The target is the protein component of ribonuclease P from Bacteroidota.

Target sequence: MWIEKTIPIKMNKVSTLNRLKGKELIDALFRKGTVRRSKHLLLKVLEAKESETVLYVGVSVPKRNFKRAVDRNKIKRQLRIALKNAEENIPFSGACMLIYTGRKHPLTSELVEGVKELFGQSNSVD

Starting binder: NNNEDNKIIAEVLLDLIEDITEELSEEIEKVEAKGRLTPKDRAKIIELIYIILVLIDAFEDAVEEQ

Predicted complex (target, then binder):
């Protein structure tokens, strides 16, 4: 029981995903977070300093680009699928907001590739 | 580059403010329909208000940055 919860494997692998919530995390993310870009994605990210094991994630699709809520909700669902697909490759914990910046409906495979690119950038550029 | 990122972030923050405001309105309507304000209801409403305030602050920062 306690061994499985404390196994270094979870501490060596970044993060389970959880929903971004709470005013303190949202405040810190937007005030102190850094930006990463891929072709149609923007990621605002704040990395945790401590050995946290959770990445808190929000997804967003700008209303300016997609006026109908049904379209935004579809893309948000695709973003969450892409995040789940990339979960094994998340090298950090903390908080982030993943923003779809494209103006056309994406393929989920394109979003998966973009998310993996964003997670791979952080260690050298920012 | 950073200027365009800040514009996108500002747009997202406005969208979030609008969404949380709608959620707050729905919570108030729920409380009115019940005819009671429980401590749980009060805490949820206060949380939503504070999130809106945080988002407004972040929006101002995103707009004022270059």
């Amino acid at each position: 029981m306690w061994i499985e919860k404390t196994i270094p494997i979870k501490m060596n692998k970044v993060s389970t995903l959880n929903r971004l919530k709470g005013k303190e995390l949202i405040d810190a993310l937007f005030r102190k977070g850094t930006v990463r870009r891929s072709k149609h994605l923007l990621l605002k990210v704040l990395e945790a300093k401590e050995s946290e094991t959770v990445l808190y994630v929000g997804v967003s699709v700008p209303k300016r680009n997609f006026k109908r809520a049904v379209d935004r909700n579809k893309i948000k669902r695709q973003l969450r699928i892409a995040l789940k697909n990339a979960e094994e490759n998340i090298p950090f914990s903390g908080a982030c907001m993943l923003i779809y910046t494209g103006r056309k409906h994406p393929l989920t495979s394109e979003l998966v590739e973009g998310v993996k690119e964003l997670f791979g950038q952080s260690n050298s550029v920012d | 580059n950073n200027n365009e990122d800040n514009k996108i972030i500002a747009e997202v923050l406005l969208d979030l403010i609008e969404d949380i405001t709608e959620e707050l309105s729905e919570e108030i309507e729920k409380v009115e329909a019940k005819g009671r304000l429980t401590p749980k209801d009060r805490a949820k409403i206060i949380e939503l208000i504070y999130i809106i305030l945080v988002l407004i602050d972040a929006f101002e920062d995103a707009v004022e940055e270059q």

All structures and binding effects described here are computed, not observed in experiments.

The starting binder is the first template, the design against which substitutions are compared. The first round makes Glu18→Ile/Asp19→Lys in its first helix, where both acids form salt bridges with target Lys63. This variant is predicted to underperform the template by a wide margin, and it cannot be placed reliably on the target. Removing both acids and adding a positive charge probably makes this stretch a poor partner for Lys63.

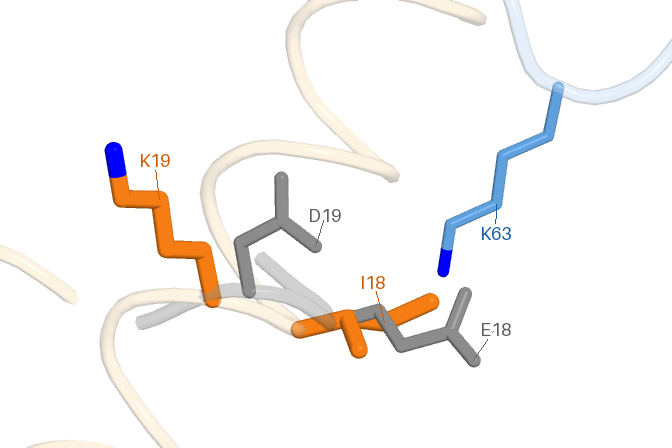
Glu18→Ile/Asp19→Lys beside target Lys63, with old side chains in gray, new ones in orange and target residues in blue. Throughout, dashed lines are the polar contacts of just the one model drawn; the discussion ignores those that don't recur across predictions.

Next comes Asn1→Leu/Asp15→Ser. Asn1, at the binder's tip, only brushes target Arg37, while Asp15 in the first helix lies against target Lys63 and hydrogen-bonds to its backbone. Predicted affinity drops sharply, and no dependable pose emerges. Serine is shorter and uncharged, so it may fail to hold that backbone, although the paired substitutions cannot be separated.

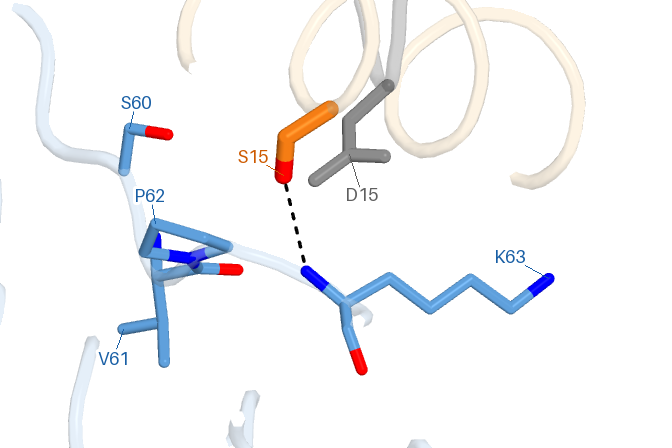
Asp15→Ser with target Ser60, Val61, Pro62 and Lys63.

Asp15→Lys/Tyr50→Glu changes the same backbone-binding aspartate along with a second-helix tyrosine that rests on target Lys23. Set against the template, the variant is modelled as a much weaker binder, with an uncertain position. Lysine cannot accept a hydrogen bond as aspartate does, and it would bring positive charge to an already basic target loop.

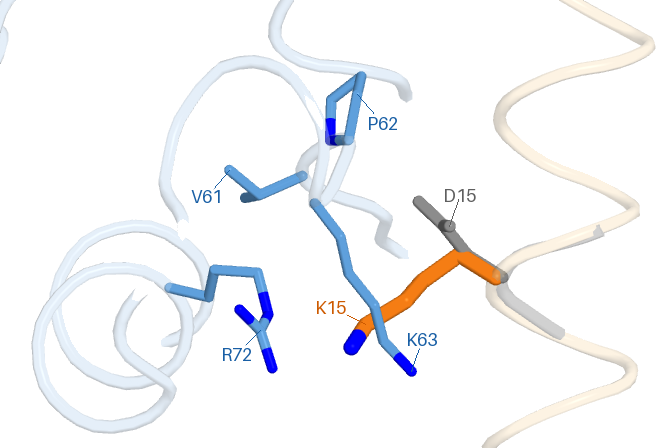
Asp15→Lys, laid onto the earlier design's pose, with target Val61, Pro62, Lys63 and Arg72.

In Ile9→Lys/Asp15→Met, Asp15 is replaced together with a first-helix isoleucine that contacts target Phe30 and Leu42. Of variant and template, the variant is predicted to be by far the weaker binder. Its pose is unresolved, but the chemistry suggests two costs: a charge pushed into a hydrophobic patch, and a nonpolar side chain where a hydrogen bond used to be.

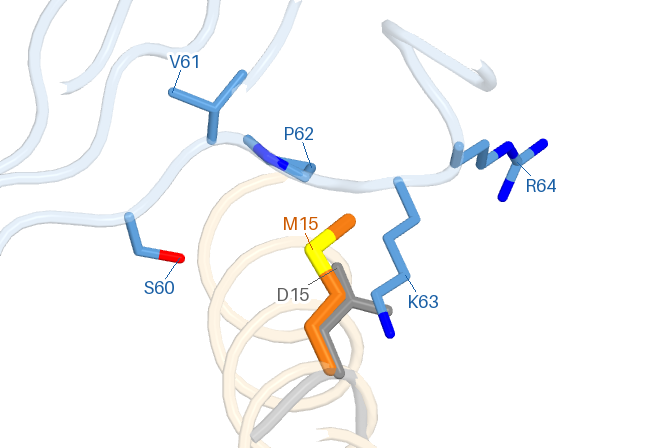
Asp15→Met, laid onto the earlier design's pose, with target residues Ser60 through Arg64.

The following round tries Asp19→Glu/Val54→Leu. Asp19 pairs with target Lys63, and Val54 in the second helix sits against target Ile26 and Asp27. The variant falls short of the template in predicted binding. Glu19 no longer bridges to Lys63 and only grazes target Asn18 and Lys76, while Leu54 leans on target Lys23. Binder Ile9 gains contact with target Lys44, and binder Asp61 a salt bridge with target Arg31, but these apparently do not compensate. Even chemically similar replacements can miss their partners when they are longer.

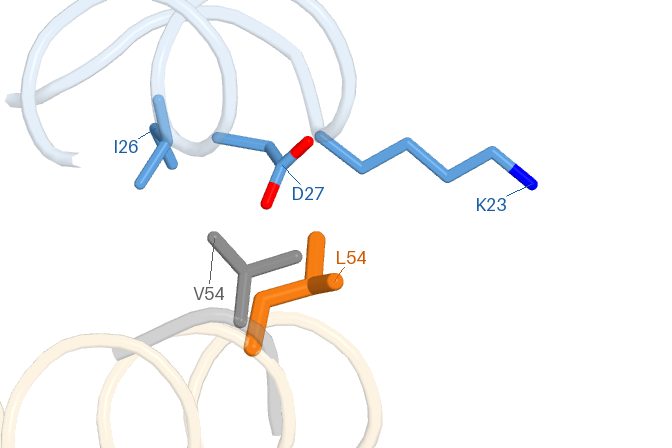
Val54→Leu with target Lys23, Ile26 and Asp27.

Asn2→Asp/Asp15→Tyr alters the binder's hydrogen bonds to target Arg37 and to the Lys63 backbone, respectively. Computed affinity falls steeply, and the binder has no well-defined placement. An acid near Arg37 looks reasonable, so suspicion falls on the bulky, neutral ring at position 15.

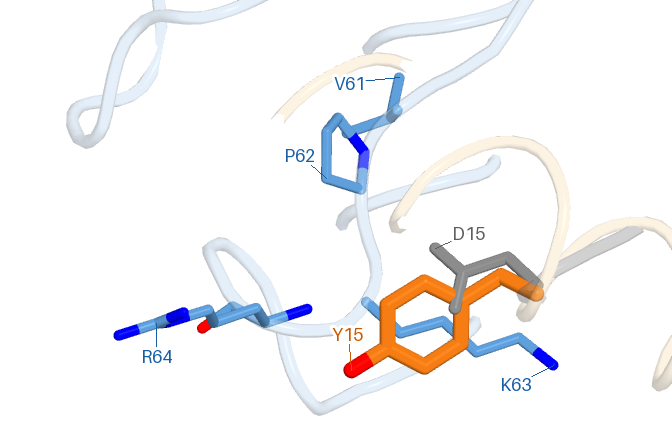
Asp15→Tyr, laid onto the earlier design's pose, with target Val61, Pro62, Lys63 and Arg64.

Glu11→Asp/Asp15→Ala shortens neighboring first-helix side chains. Glu11 lies along target Arg64 and forms a salt bridge with it, next to the hold of Asp15 on Lys63. The variant is expected to bind far more weakly than the template, and its docking is unreliable. Aspartate may not reach Arg64, and alanine's side chain cannot hydrogen-bond, so the grip on this loop probably loosens in both places.

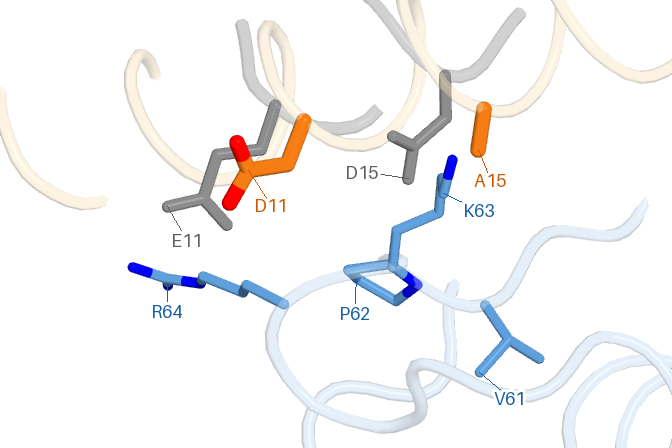
Glu11→Asp/Asp15→Ala with target Val61, Pro62, Lys63 and Arg64.

With Glu11→Arg/Val54→Tyr, the binder exchanges its partner for target Arg64 and the valine facing target Ile26 and Asp27. The variant comes out as much the weaker predicted binder, without a trustworthy pose. Arginine would turn attraction to Arg64 into repulsion, and tyrosine may be too large to fit against the target helix.

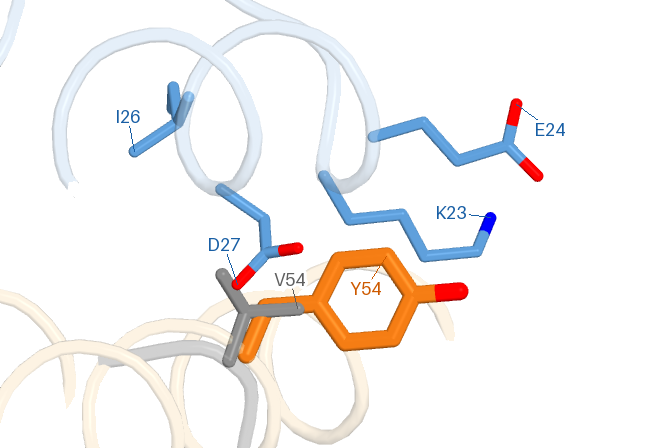
Val54→Tyr with target Lys23, Glu24, Ile26 and Asp27.

Another round combines Asp5→Glu/Val54→Leu. Besides Val54, it changes a first-helix aspartate that bridges to target Arg37 and touches target Leu42. In the prediction, this variant trails the template by a long way and finds no settled position. Leu54 did less apparent harm when paired with Glu19, which hints that length matters at position 5 even when charge is kept.

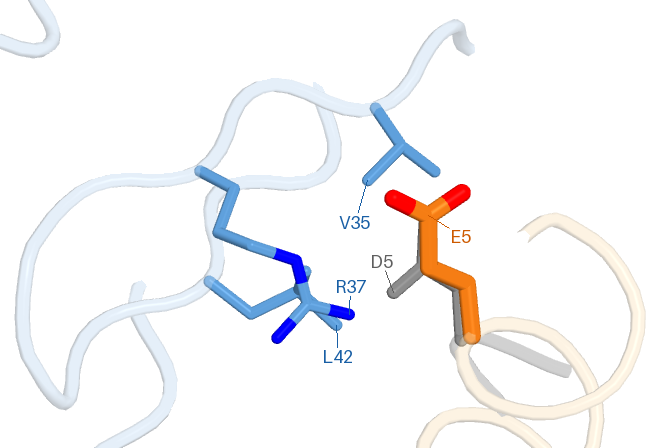
Asp5→Glu with target Val35, Arg37 and Leu42.

Leu16→Tyr/Val54→Ile enlarges a first-helix leucine touching target Phe30 and the valine beside target Ile26 and Asp27. Predicted affinity goes down. The pose is too uncertain to reveal new contacts, but extra bulk on both helices may keep them from seating around Phe30.

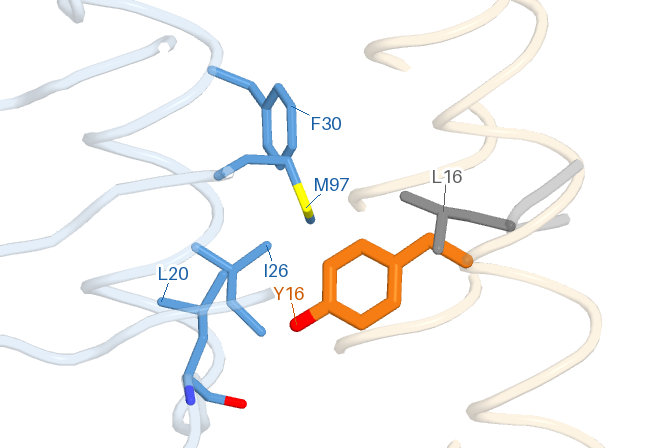
Leu16→Tyr with target Leu20, Ile26, Phe30 and Met97.

Lys7→Arg/Ala62→Tyr changes a residue in each helix, neither in steady contact with the target. Set against the template, the variant is predicted to be a stronger binder, and it becomes the new template. Tyr62 rests on target Phe30 and hydrogen-bonds to its backbone and to target Lys44, while Arg7 still has no lasting partner. The tyrosine's contacts plausibly explain the gain, though its effect is not isolated. Binder Asp57 also now lies near the similarly charged target Asp27.

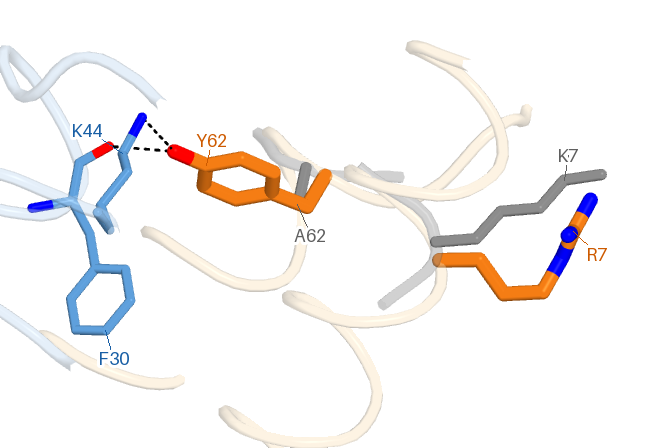
Lys7→Arg/Ala62→Tyr with target Phe30 and Lys44.

From this template comes Asp5→Tyr/Leu13→Ile. Asp5 holds target Arg37 and touches Leu42, and Leu13, also in the first helix, contacts target Phe30. The variant is computed to be much the weaker binder. Tyr5 spreads over target Val35, Arg37 and Leu42 and hydrogen-bonds to Arg37, while binder Ile13 and Leu16 both touch Phe30. The salt bridge is gone, however, and broader contact seems a poor replacement for it.

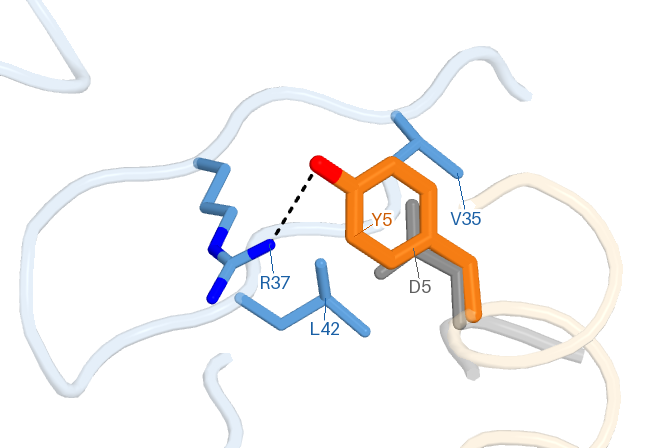
Asp5→Tyr with target Val35, Arg37 and Leu42.

Asn2→Pro/Tyr50→Gly replaces the asparagine hydrogen-bonded to target Arg37 and the tyrosine resting on target Lys23. This variant outperforms the template in predicted binding and takes its place. Pro2 and Gly50 have only glancing contact with those partners, so their contacts do not explain the gain. Binder Asp57 is no longer close to target Asp27, which may ease repulsion, and proline often suits the start of a helix.

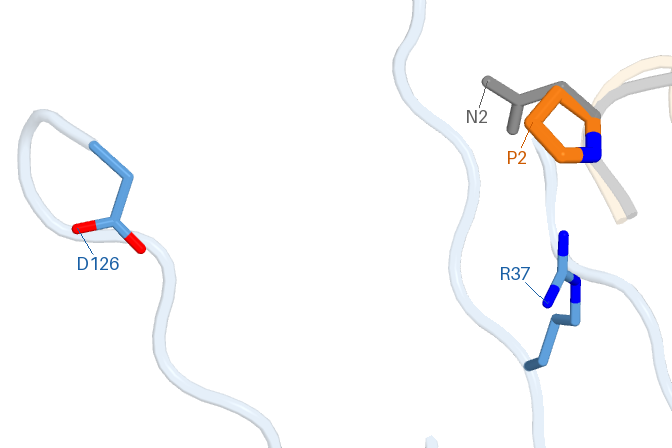
Asn2→Pro with target Arg37 and Asp126.

The next pair is Asp57→Lys/Tyr62→Gln, both in the second helix. Asp57 has no steady target contact, whereas Tyr62 engages target Phe30 and Lys44. Predicted affinity goes up, and the variant is carried forward as the template. Gln62 makes no lasting contact and Lys57 sits near the positive target Arg31, neither an obvious benefit. Binder Ala58 regains the contact with Phe30 that it had in the starting design, so the helix may seat better. The tyrosine's contacts are evidently dispensable in this combination.

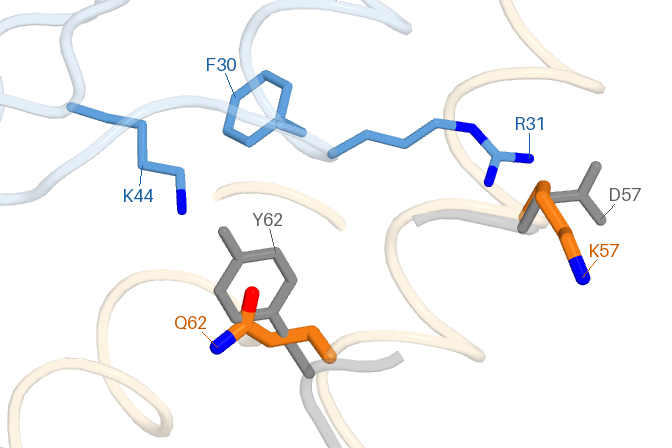
Asp57→Lys/Tyr62→Gln with target Phe30, Arg31 and Lys44.

Glu18→Val/Ile51→Val changes one of the acids paired with target Lys63 and a second-helix isoleucine lying on target Lys23. The variant is modelled as a roughly equivalent binder, and the template stays. Val51 keeps the Lys23 contact, while Val18 hardly reaches Lys63. The Glu18 salt bridge seems expendable, perhaps because binder Asp15 and Asp19 still serve that lysine.

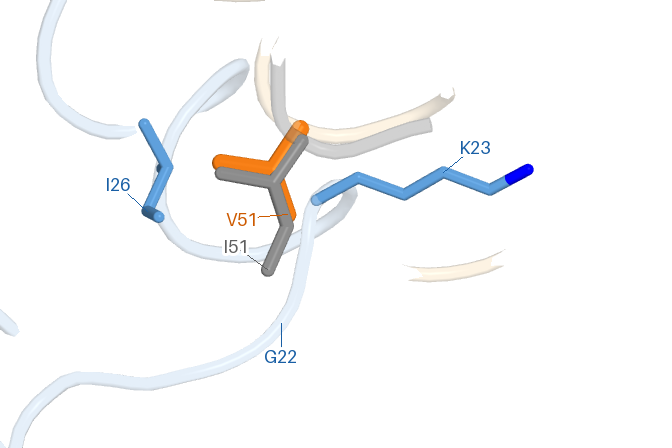
Ile51→Val with target Gly22, Lys23 and Ile26.

Asp15→Glu/Ile51→Phe enlarges the binder residues that meet the target's Lys63 backbone and Lys23. This variant is predicted to be the weaker binder by a large margin. Glu15 keeps the backbone hydrogen bond, and Phe51 covers target Gly22, Lys23 and Ile26. Elsewhere, binder Leu16 picks up Phe30, but Asp19 loses its bridge to Lys63, Val54 leaves Ile26 and Ala58 leaves Phe30. The larger side chains probably wedge the helices out of position.

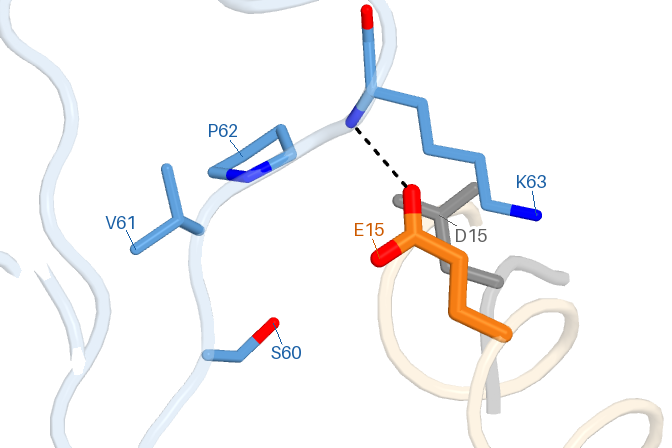
Asp15→Glu with target Ser60, Val61, Pro62 and Lys63.

In Asp5→Asn/Val54→Phe, the outgoing aspartate bridges to target Arg37 and touches Leu42, and the valine now contacts target Lys23, Ile26 and Asp27. The variant lags far behind the template in computed binding. Asn5 touches target Val35, Arg37 and Leu42 but offers Arg37 only a hydrogen bond, and Phe54 reaches only Lys23. Binder Ile9 gains target Lys44 while Ala58 loses Phe30. Both the missing charge and a displaced second helix are likely costs.

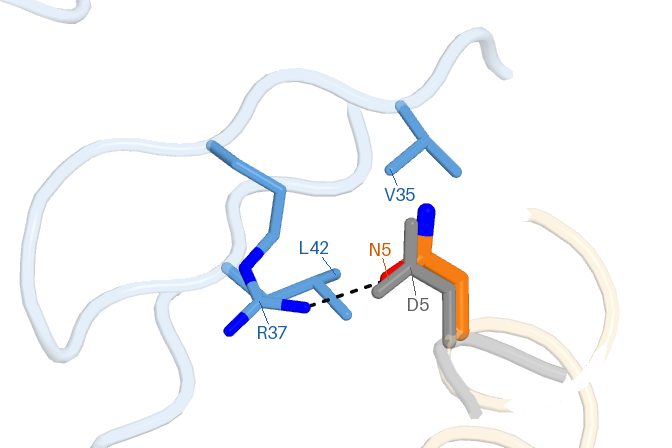
Asp5→Asn with target Val35, Arg37 and Leu42.

Glu11→Thr/Lys57→Asp changes the binder's salt-bridge partner for target Arg64 and restores the original residue near target Arg31. Predicted affinity declines. Thr11 only skims target Pro62 and Arg64, and Asp57 scarcely meets Arg31. Removing a like charge thus brings no new salt bridge to offset the one lost, although reversing position 57 may carry its own cost.

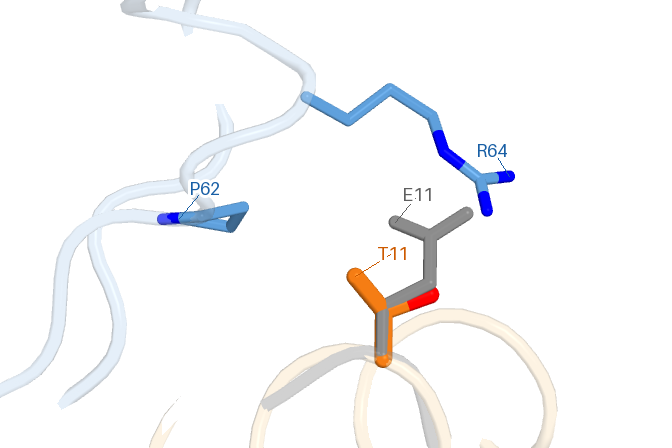
Glu11→Thr with target Pro62 and Arg64.

Arg7→Tyr/Glu18→Pro replaces an arginine that now lies near the like-charged target Arg64 and the glutamate paired with target Lys63. Set against the template, the variant is expected to bind more weakly. Tyr7 lies on Arg64, and Pro18 has little contact with Lys63. Since the variant with Val18 tolerated losing that bridge, proline's tendency to disrupt a helix is a plausible cause.

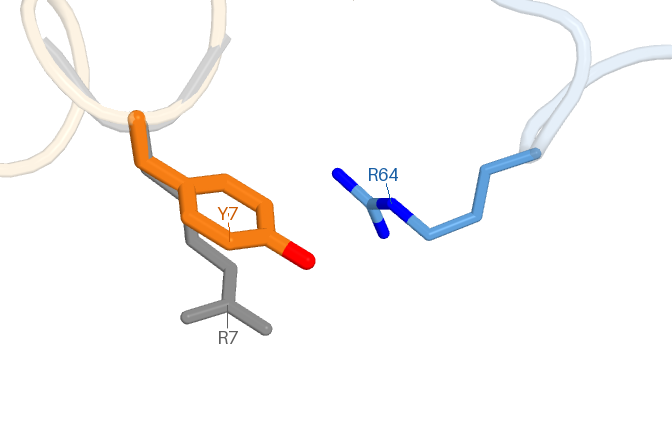
Arg7→Tyr with target Arg64.

The best design overall is the current template, carrying Asn2→Pro/Lys7→Arg/Tyr50→Gly/Asp57→Lys/Ala62→Gln. It is predicted to bind far better than the starting binder, with a confidently modelled interface.

Final binder: NPNEDNRIIAEVLLDLIEDITEELSEEIEKVEAKGRLTPKDRAKIIELIGIILVLIKAFEDQVEEQ

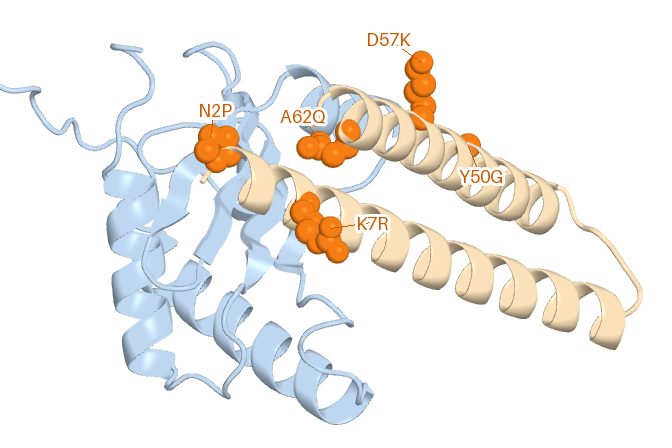
The final complex, with the target in pale blue, the binder in pale orange and side chains that differ from the start as orange spheres.

For this target, the predictions favor a first helix that presents acids of the right length to basic residues: binder Asp5 to target Arg37, Glu11 to Arg64, and Asp15 and Asp19 to Lys63. Every variant altering one of these has weaker predicted binding, even when the charge is kept, although each also carries a second substitution. Binder position 18 appears more forgiving, but proline is best avoided there.

The favored design also keeps a hydrophobic face, with binder Ile8, Ile9, Val12 and Leu13 covering target Phe30, Leu42, Ser60, Ile99 and Thr101. On the second helix, compact side chains are preferred: isoleucine or valine at 51 against target Lys23, valine at 54 against Ile26 and Asp27, and alanine at 58 against Phe30. The predicted gains come from the margins, at binder positions 2, 7, 50, 57 and 62, and are only partly explained by contacts. The predictions favor exploring such edges while avoiding lost or reversed charges at the key acids and extra bulk at positions 51 and 54.